Side-chain substitutions in a minibinder against a DUF2147 domain-containing protein

The target is a DUF2147 domain-containing protein, or possibly one domain of it.

Target sequence: MKFRYLMGVMLCAVQSFSYAAEITGTWKAIDDKTGYARADVEISKLNDGTYQGKVVRIHAIPNRPAHTHCSKCKGALKDVPILGLSVLSGLKPNPEKKNEFINGSILDPLTGNIYKSKATLNSRGNVLTLRGYVGTPMLGRTVSWVKVE

Starting binder sequence: MNVANLSEKEFKIIEKMIKKGLITKGELFNILIKILKKMDEDPEEIQYRKSKHVYKLVKAMPGASDGILYVVKQHLPPEQ

Co-folded model of the target and the binder:
């Protein structure tokens, strides 16, 4: 019994040499101007292999009331509740860079603007750096999300 | 200055700027993210030395944001 467990553990450890970056879970979206958390976002992997992030908690920033609805969103998203809203979608692993995720979209529920996105996970797996851009990434904005633990 | 890999003198300069109110909480958070990401690549002794400087930067900022506190808590050992 114990000998068979040791053999299984050794085999699993060998398979673990194929480390995949893991971005699923709950993240605090940090406001880059104030350093305060704006929301908690739950990232999950969809059946098509892409990642989606939904708002699961809204935070008020000091001296600013929390926004609860996407009043500036367009089309079907106009005035939808921000709680449960998908703000990150379509991210997929970069096959050439283990800690990079590409081809995503970010919705800013304060402005209703949608940006193309890529993301990079740090080596510890607890800081997700997102680059949101229109056209070229050089004209983008960078924000960081911190894993909830 | 290379924010990700600061010298001792550069840490002191940033600390002074924080105390003078020249660095916002959001800017400090972004600086700390760059420092901590580089520290992950450093040898353990260098990580420990840099962690003392990071604590001094955080202490220089009155009313640290929850973003700053979260990232420090996850990256650094408790202050001794």

Every structure and every effect on binding described here is a computational prediction, not a measurement.

1. Q: Binder Gln74, in helix 4, only grazes target Arg124, Asn126 and Glu149. What follows from changing glutamine 74 to methionine? A: Predicted binding is weaker, and the starting design remains the parent sequence, the one on which the next round builds. The variant cannot be placed reliably on the target. Methionine lacks glutamine's hydrogen-bonding amide, which may matter among these polar neighbours.

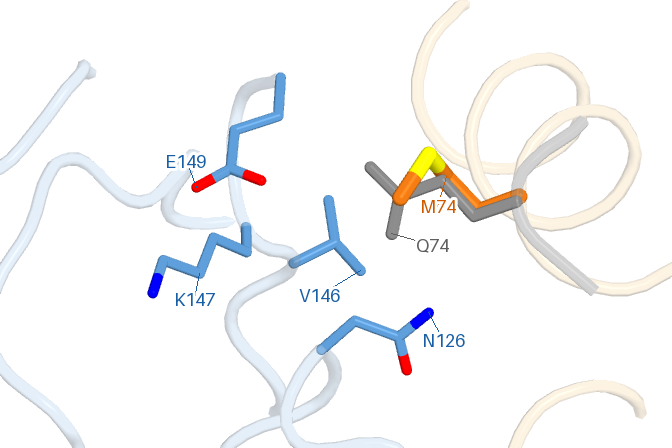
Glutamine 74 to methionine, with the old side chain gray, the new one orange, and target Asn126, Val146, Lys147 and Glu149 blue. Dashes in these pictures mark polar contacts in a single prediction; some don't hold up in repeat predictions, and the text doesn't count them.

2. Q: Ser65, in a binder loop, rests against target Gly35 and Tyr36 and hydrogen-bonds to the Gly35 backbone. How does serine 65 to glutamate fare? A: It is predicted to weaken binding and is dropped. No dependable model of the complex emerges, but a long, charged side chain probably fits poorly so near the target's backbone.

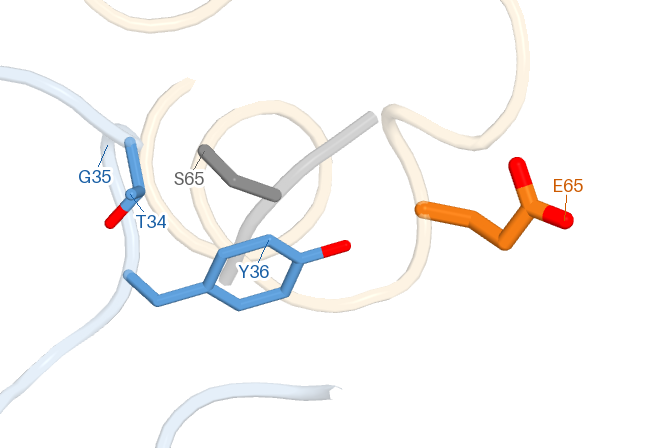
Serine 65 to glutamate, overlaid on the parent's pose, with target Thr34, Gly35 and Tyr36.

3. Q: Binder Lys37, in helix 2, contacts target Asn122 and hydrogen-bonds to Thr129. What does lysine 37 to valine do? A: The substitution is predicted to be advantageous and enters the parent sequence. Val37 gives up the hydrogen bond but touches both target Asn122 and Val127. Elsewhere, binder Asp40 gains a hydrogen bond to target Asn122, while binder Tyr70 reaches target Val148 and bonds to the Glu149 backbone. A compact nonpolar group likely suits the surface at Val127 better than a flexible, charged one.

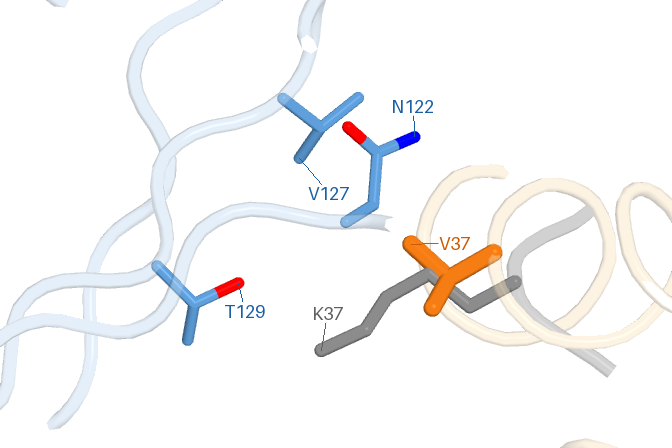
Lysine 37 to valine, with target Asn122, Val127 and Thr129.

4. Q: In binder helix 4, Tyr70 lies against target Lys28, Val146, Lys147 and Val148 and hydrogen-bonds to the backbone from Lys147 to Glu149. Binder His75 hydrogen-bonds to target Asn126. What happens with tyrosine 70 to glutamate plus histidine 75 to phenylalanine? A: Predicted binding is much weaker, so neither is kept. The binder's placement is uncertain, and this round cannot separate the loss of tyrosine's broad ring from the loss of histidine's polar nitrogens.

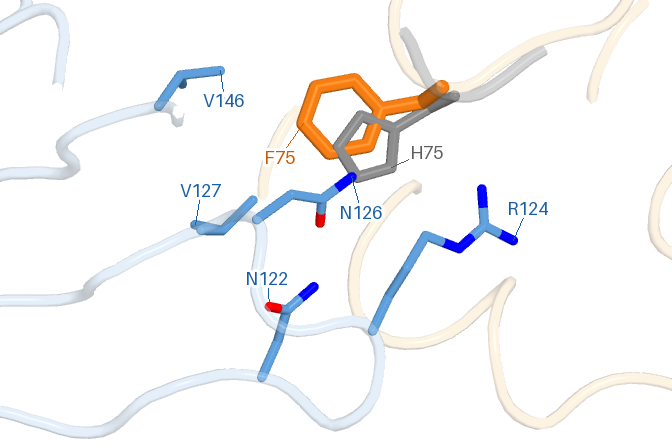
Histidine 75 to phenylalanine, with target Asn122, Arg124, Asn126, Val127 and Val146.

5. Q: Binder Asp40, in helix 2, sits against target Arg124, forms a salt bridge with it and hydrogen-bonds to Asn122. What is the effect of aspartate 40 to glutamine? A: It is predicted to be severely damaging, and Asp40 stays. The new contacts cannot be read with confidence. Glutamine can hydrogen-bond but is neutral, so the missing charge pair is a plausible cause.

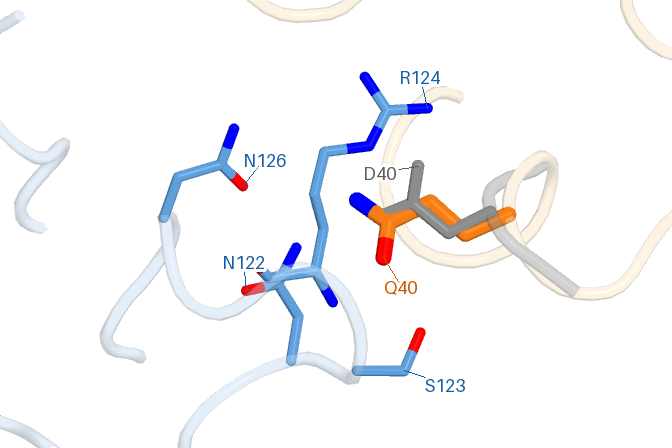
Aspartate 40 to glutamine, overlaid on the parent's pose, with target Asn122, Ser123, Arg124 and Asn126.

6. Q: With binder Asp40 still engaging target Arg124 and Asn122, how does aspartate 40 to tyrosine compare? A: Predicted binding is far weaker than for the parent sequence, which stands. No trustworthy bound arrangement is found. An aromatic ring can stack against arginine in principle, but this site appears to prefer a short, negatively charged group.

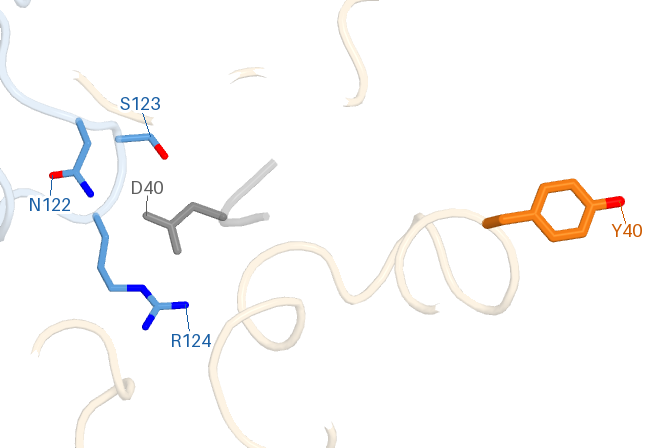
Aspartate 40 to tyrosine, overlaid on the parent's pose, with target Asn122, Ser123 and Arg124.

7. Q: Binder Tyr70 touches target Lys28 and the stretch from Val146 to Glu149, where it makes its hydrogen bonds to the backbone. What comes of tyrosine 70 to aspartate? A: This is predicted to strengthen binding greatly and is carried forward. Asp70 trades the tyrosine's contacts for a salt bridge with target Lys28, and binder Asp40 loses its bond to target Asn122. A smaller side chain that still engages Lys28 may let helix 4 sit more comfortably. Extensive contact alone does not show that a residue suits its site.

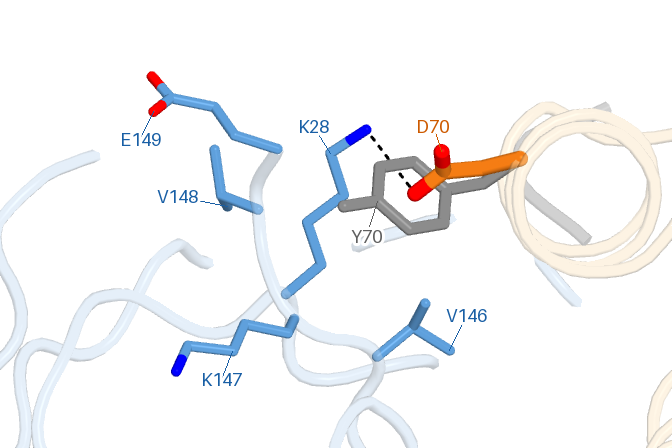
Tyrosine 70 to aspartate, with target Lys28, Val146, Lys147, Val148 and Glu149.

8. Q: In binder helix 2, Phe29 covers target Ile30, Gly35, Ser144 and Val146, while Asp40 pairs with target Arg124. What results from phenylalanine 29 to valine with aspartate 40 to proline? A: The pair is predicted to be highly damaging and is discarded. The complex has no well-defined geometry. Valine offers less nonpolar surface, and proline both removes a charge and tends to disrupt helices, so either or both could be responsible.

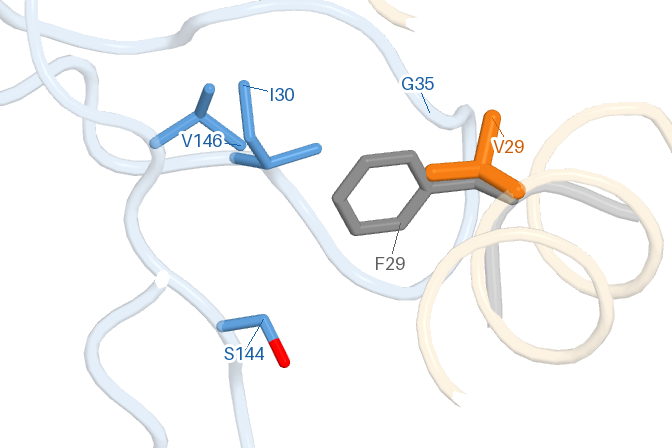
Phenylalanine 29 to valine, overlaid on the parent's pose, with target Ile30, Gly35, Ser144 and Val146.

9. Q: Binder His75 leans on target Arg124 and Asn126, hydrogen-bonding to the latter. What does histidine 75 to phenylalanine do alone? A: It is predicted to weaken binding sharply, and His75 is retained. The new ring keeps both neighbours and adds target Val127, but makes no hydrogen bond. Binder Asp66 also loses contact with target Tyr36, and binder Gln74 loses a backbone hydrogen bond with target Arg124. Histidine's polarity seems to matter more here than extra nonpolar contact. This substitution may also have contributed to the outcome of round 4.

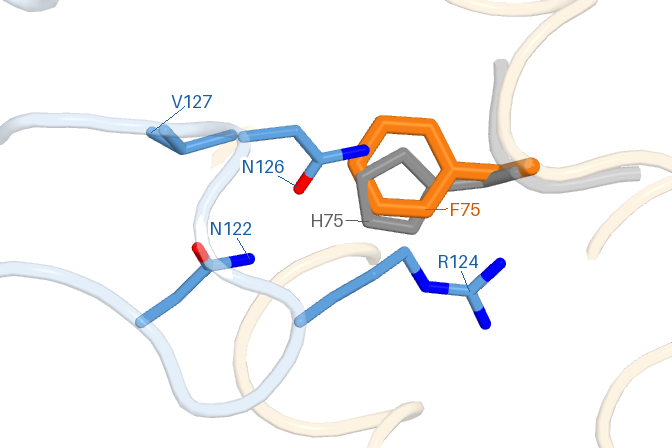
Histidine 75 to phenylalanine, with target Asn122, Arg124, Asn126 and Val127.

10. Q: Binder Asp66, at the start of helix 4, contacts target Tyr36 and hydrogen-bonds to the Ala37 backbone. How does aspartate 66 to phenylalanine turn out? A: Predicted binding is much weaker, leaving the parent sequence unchanged. Phe66 meets target Gly35 and Tyr36 without the hydrogen bond, and binder Ser65 loses its hold on those two residues. Binder Lys25 gains contact with target Tyr36, and binder Asp40 bonds to target Asn122, but these gains apparently cannot replace the bonds to the target loop's backbone.

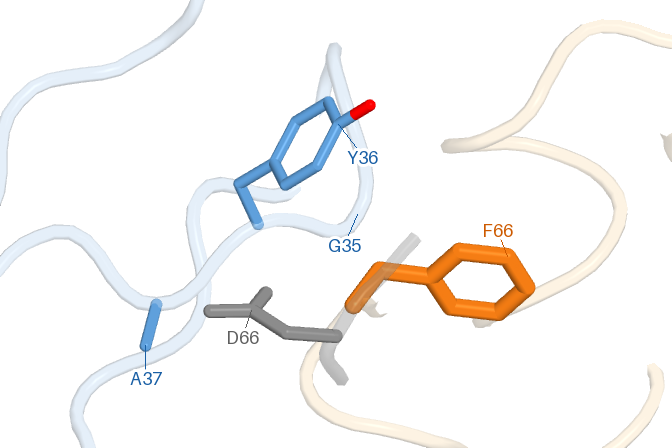
Aspartate 66 to phenylalanine, with target Gly35, Tyr36 and Ala37.

11. Q: Given the same contacts of binder Asp66 with target Tyr36 and Ala37, what about aspartate 66 to valine? A: The substitution is predicted to be very damaging and is set aside. Val66 only skims target Lys28 and Tyr36. Binder Asp70 settles against Lys28, while binder Gln74 loses its backbone bond with target Arg124. Since neither a large nor a small nonpolar residue serves, aspartate's ability to accept a hydrogen bond is probably what counts.

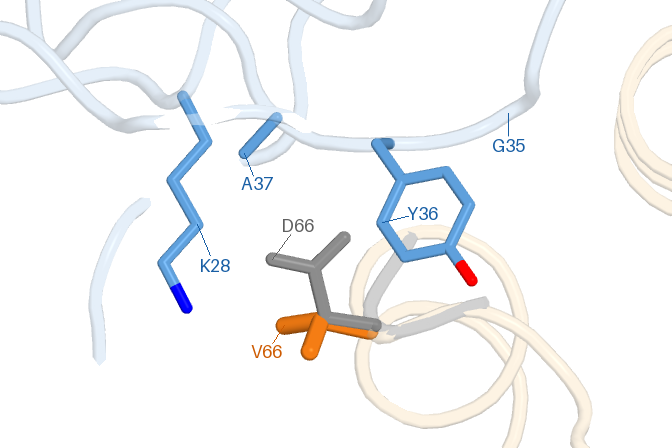
Aspartate 66 to valine, with target Lys28, Gly35, Tyr36 and Ala37.

12. Q: The ring of binder Phe29 spans target Ile30, Gly35, Ser144 and Val146. What follows from phenylalanine 29 to leucine? A: It is predicted to weaken binding greatly, so Phe29 remains. The variant's position on the target is unresolved. Leucine is also hydrophobic, which suggests that this patch needs the reach or flat shape of the ring.

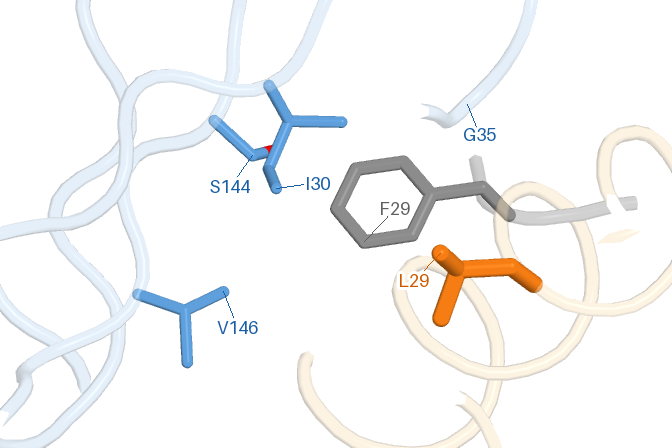
Phenylalanine 29 to leucine, with target Ile30, Gly35, Ser144 and Val146.

13. Q: In the current parent sequence, binder Lys25 of helix 2 only brushes target Thr34, Gly35 and Tyr36. What does lysine 25 to asparagine bring? A: Predicted binding is stronger, and Asn25 is adopted. The shorter, neutral side chain touches the same residues just as lightly, so the contacts do not explain the gain.

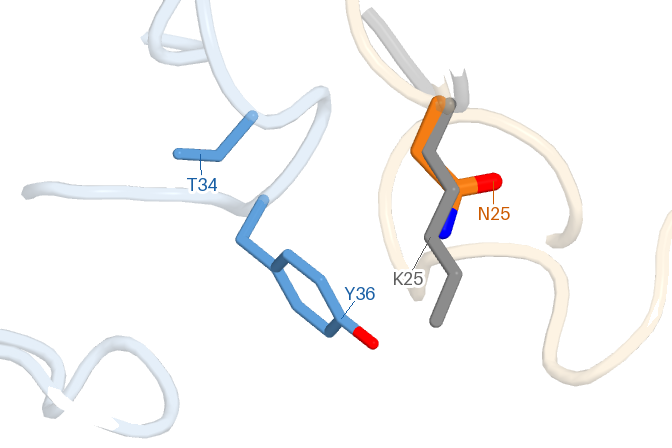
Lysine 25 to asparagine, with target Thr34 and Tyr36.

14. Q: Binder Asp70 forms a salt bridge with target Lys28. How does aspartate 70 to proline fare? A: It is predicted to be strongly damaging and is not kept. Pro70 has only a glancing contact with target Glu149. Binder Phe29 parts from target Val146, and binder Ser65 loses its contact and hydrogen bond with target Gly35. Proline lacks the backbone hydrogen that helices use, so it may distort helix 4 as well as abandoning Lys28.

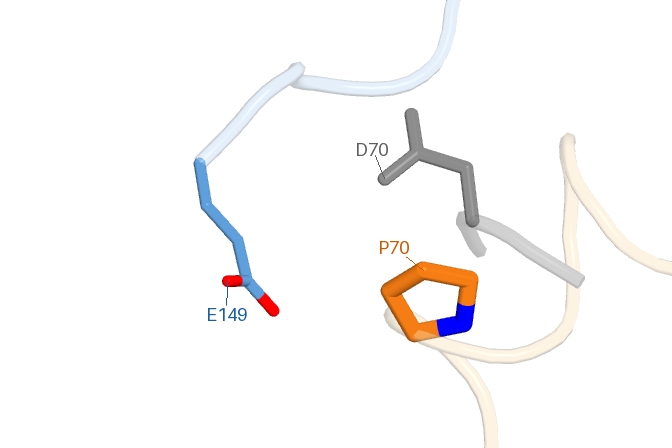
Aspartate 70 to proline, with the parent binder overlaid on the new pose and target Glu149 drawn.

15. Q: Binder Phe29 now rests on target Ile30, Ser144 and Val146, and binder Asp66 engages target Tyr36 and the Ala37 backbone. What happens with phenylalanine 29 to methionine plus aspartate 66 to serine? A: Predicted binding is far weaker, and both are dropped. Met29 touches only target Gly35, and Ser66 has no lasting contact. Binder Ile33 leaves target Val127, and binder Ser65 lets go of Gly35. New hydrogen bonds link binder Asp40 to target Asn122, and binder Gln47 and His75 to target Arg124. These seem insufficient to offset two disturbed anchors, though each substitution's share is unknown.

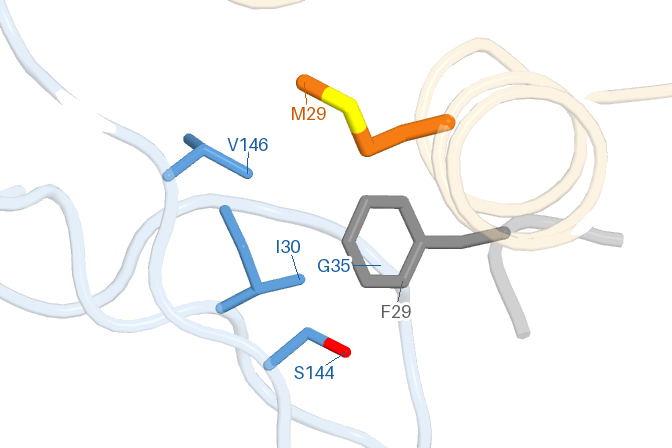
Phenylalanine 29 to methionine, with target Ile30, Gly35, Ser144 and Val146.

16. Q: Binder Ile33, in helix 2, contacts target Val127 and Ser144, while binder Asp70 pairs with target Lys28. What is the effect of isoleucine 33 to valine with aspartate 70 to leucine? A: Together they are predicted to strengthen binding, and both join the parent sequence. Val33 keeps only Ser144, and Leu70 lies against target Lys28 and Val146. Nonpolar contact with that valine and lysine's hydrocarbon stem may make up for the salt bridge, but neither substitution can be credited alone.

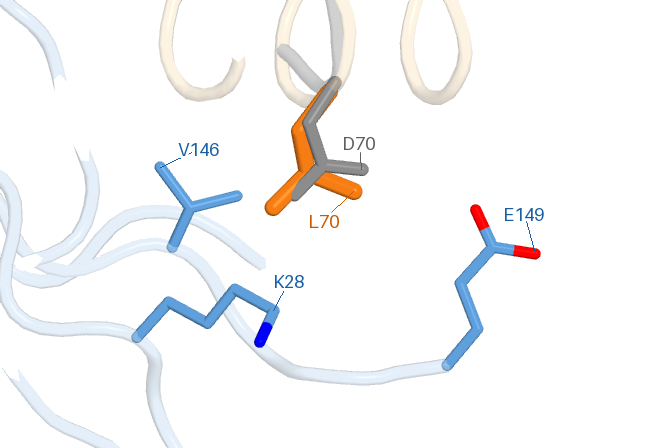
Aspartate 70 to leucine, with target Lys28, Val146 and Glu149.

17. Q: Binder Asp40 holds its salt bridge with target Arg124, and binder Ile68, in helix 4, scarcely reaches target Gly35. What results from aspartate 40 to valine with isoleucine 68 to leucine? A: The combination is predicted to be severely damaging, so the parent sequence stands. No reliable structure shows the new contacts. Rounds 5 and 6 point to the lost aspartate, although an effect of Leu68 cannot be excluded.

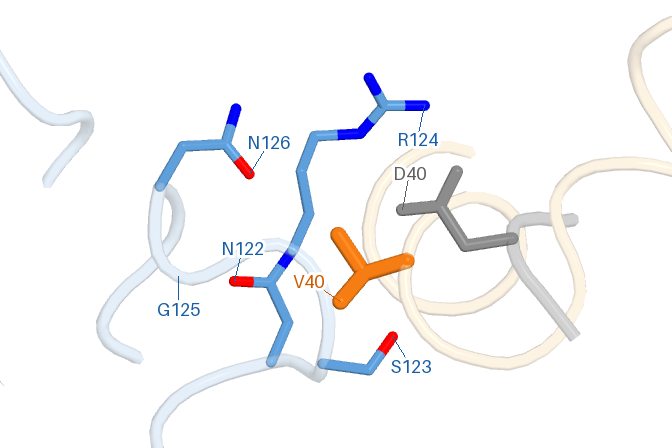
Aspartate 40 to valine, overlaid on the parent's pose, with target Asn122, Ser123, Arg124, Gly125 and Asn126.

The best design is that of round 16, whose predicted binding is much stronger than the starting binder's. Its net substitutions are lysine 25 to asparagine, isoleucine 33 to valine, lysine 37 to valine and tyrosine 70 to leucine.

Final binder sequence: MNVANLSEKEFKIIEKMIKKGLITNGELFNILVKILVKMDEDPEEIQYRKSKHVYKLVKAMPGASDGILLVVKQHLPPEQ

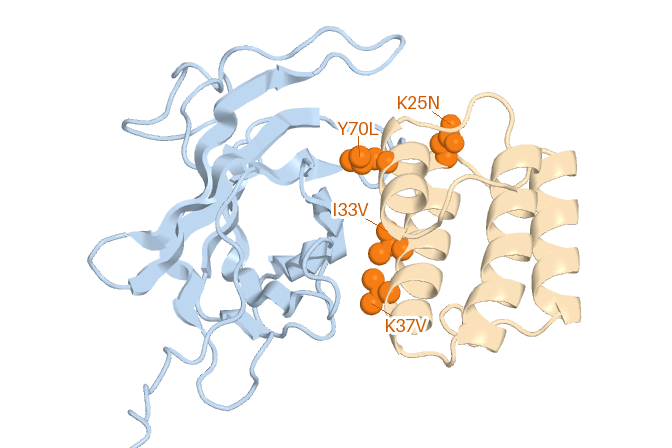
The whole final complex, with the target pale blue, the binder pale orange and the side chains that differ from the start as orange spheres.

The predictions favor an interface carried by binder helices 2 and 4 and the loop leading into helix 4. On helix 2, they favor an aromatic ring at position 29 over target Ile30, Ser144 and Val146, a compact nonpolar residue at 37 beside target Val127, and aspartate at 40 opposite target Arg124. Asparagine is preferred to lysine at 25, for unclear reasons.

The target loop from Gly35 to Ala37 is best met by small residues that hydrogen-bond to its backbone, here binder Ser65, Asp66 and the unvaried Gly67. Along helix 4, the predictions favor polar Gln74 and His75 near target Asn126, while the unvaried Val71 contacts target Val146. Binder position 70 does best engaging target Lys28 with less bulk than tyrosine, either as aspartate or as leucine accompanied by valine at 33.

The predictions argue against shrinking the binder's Phe29, neutralizing Asp40, placing glutamate at 65, putting nonpolar residues at 66, 74 or 75, and introducing proline into the contacting helices.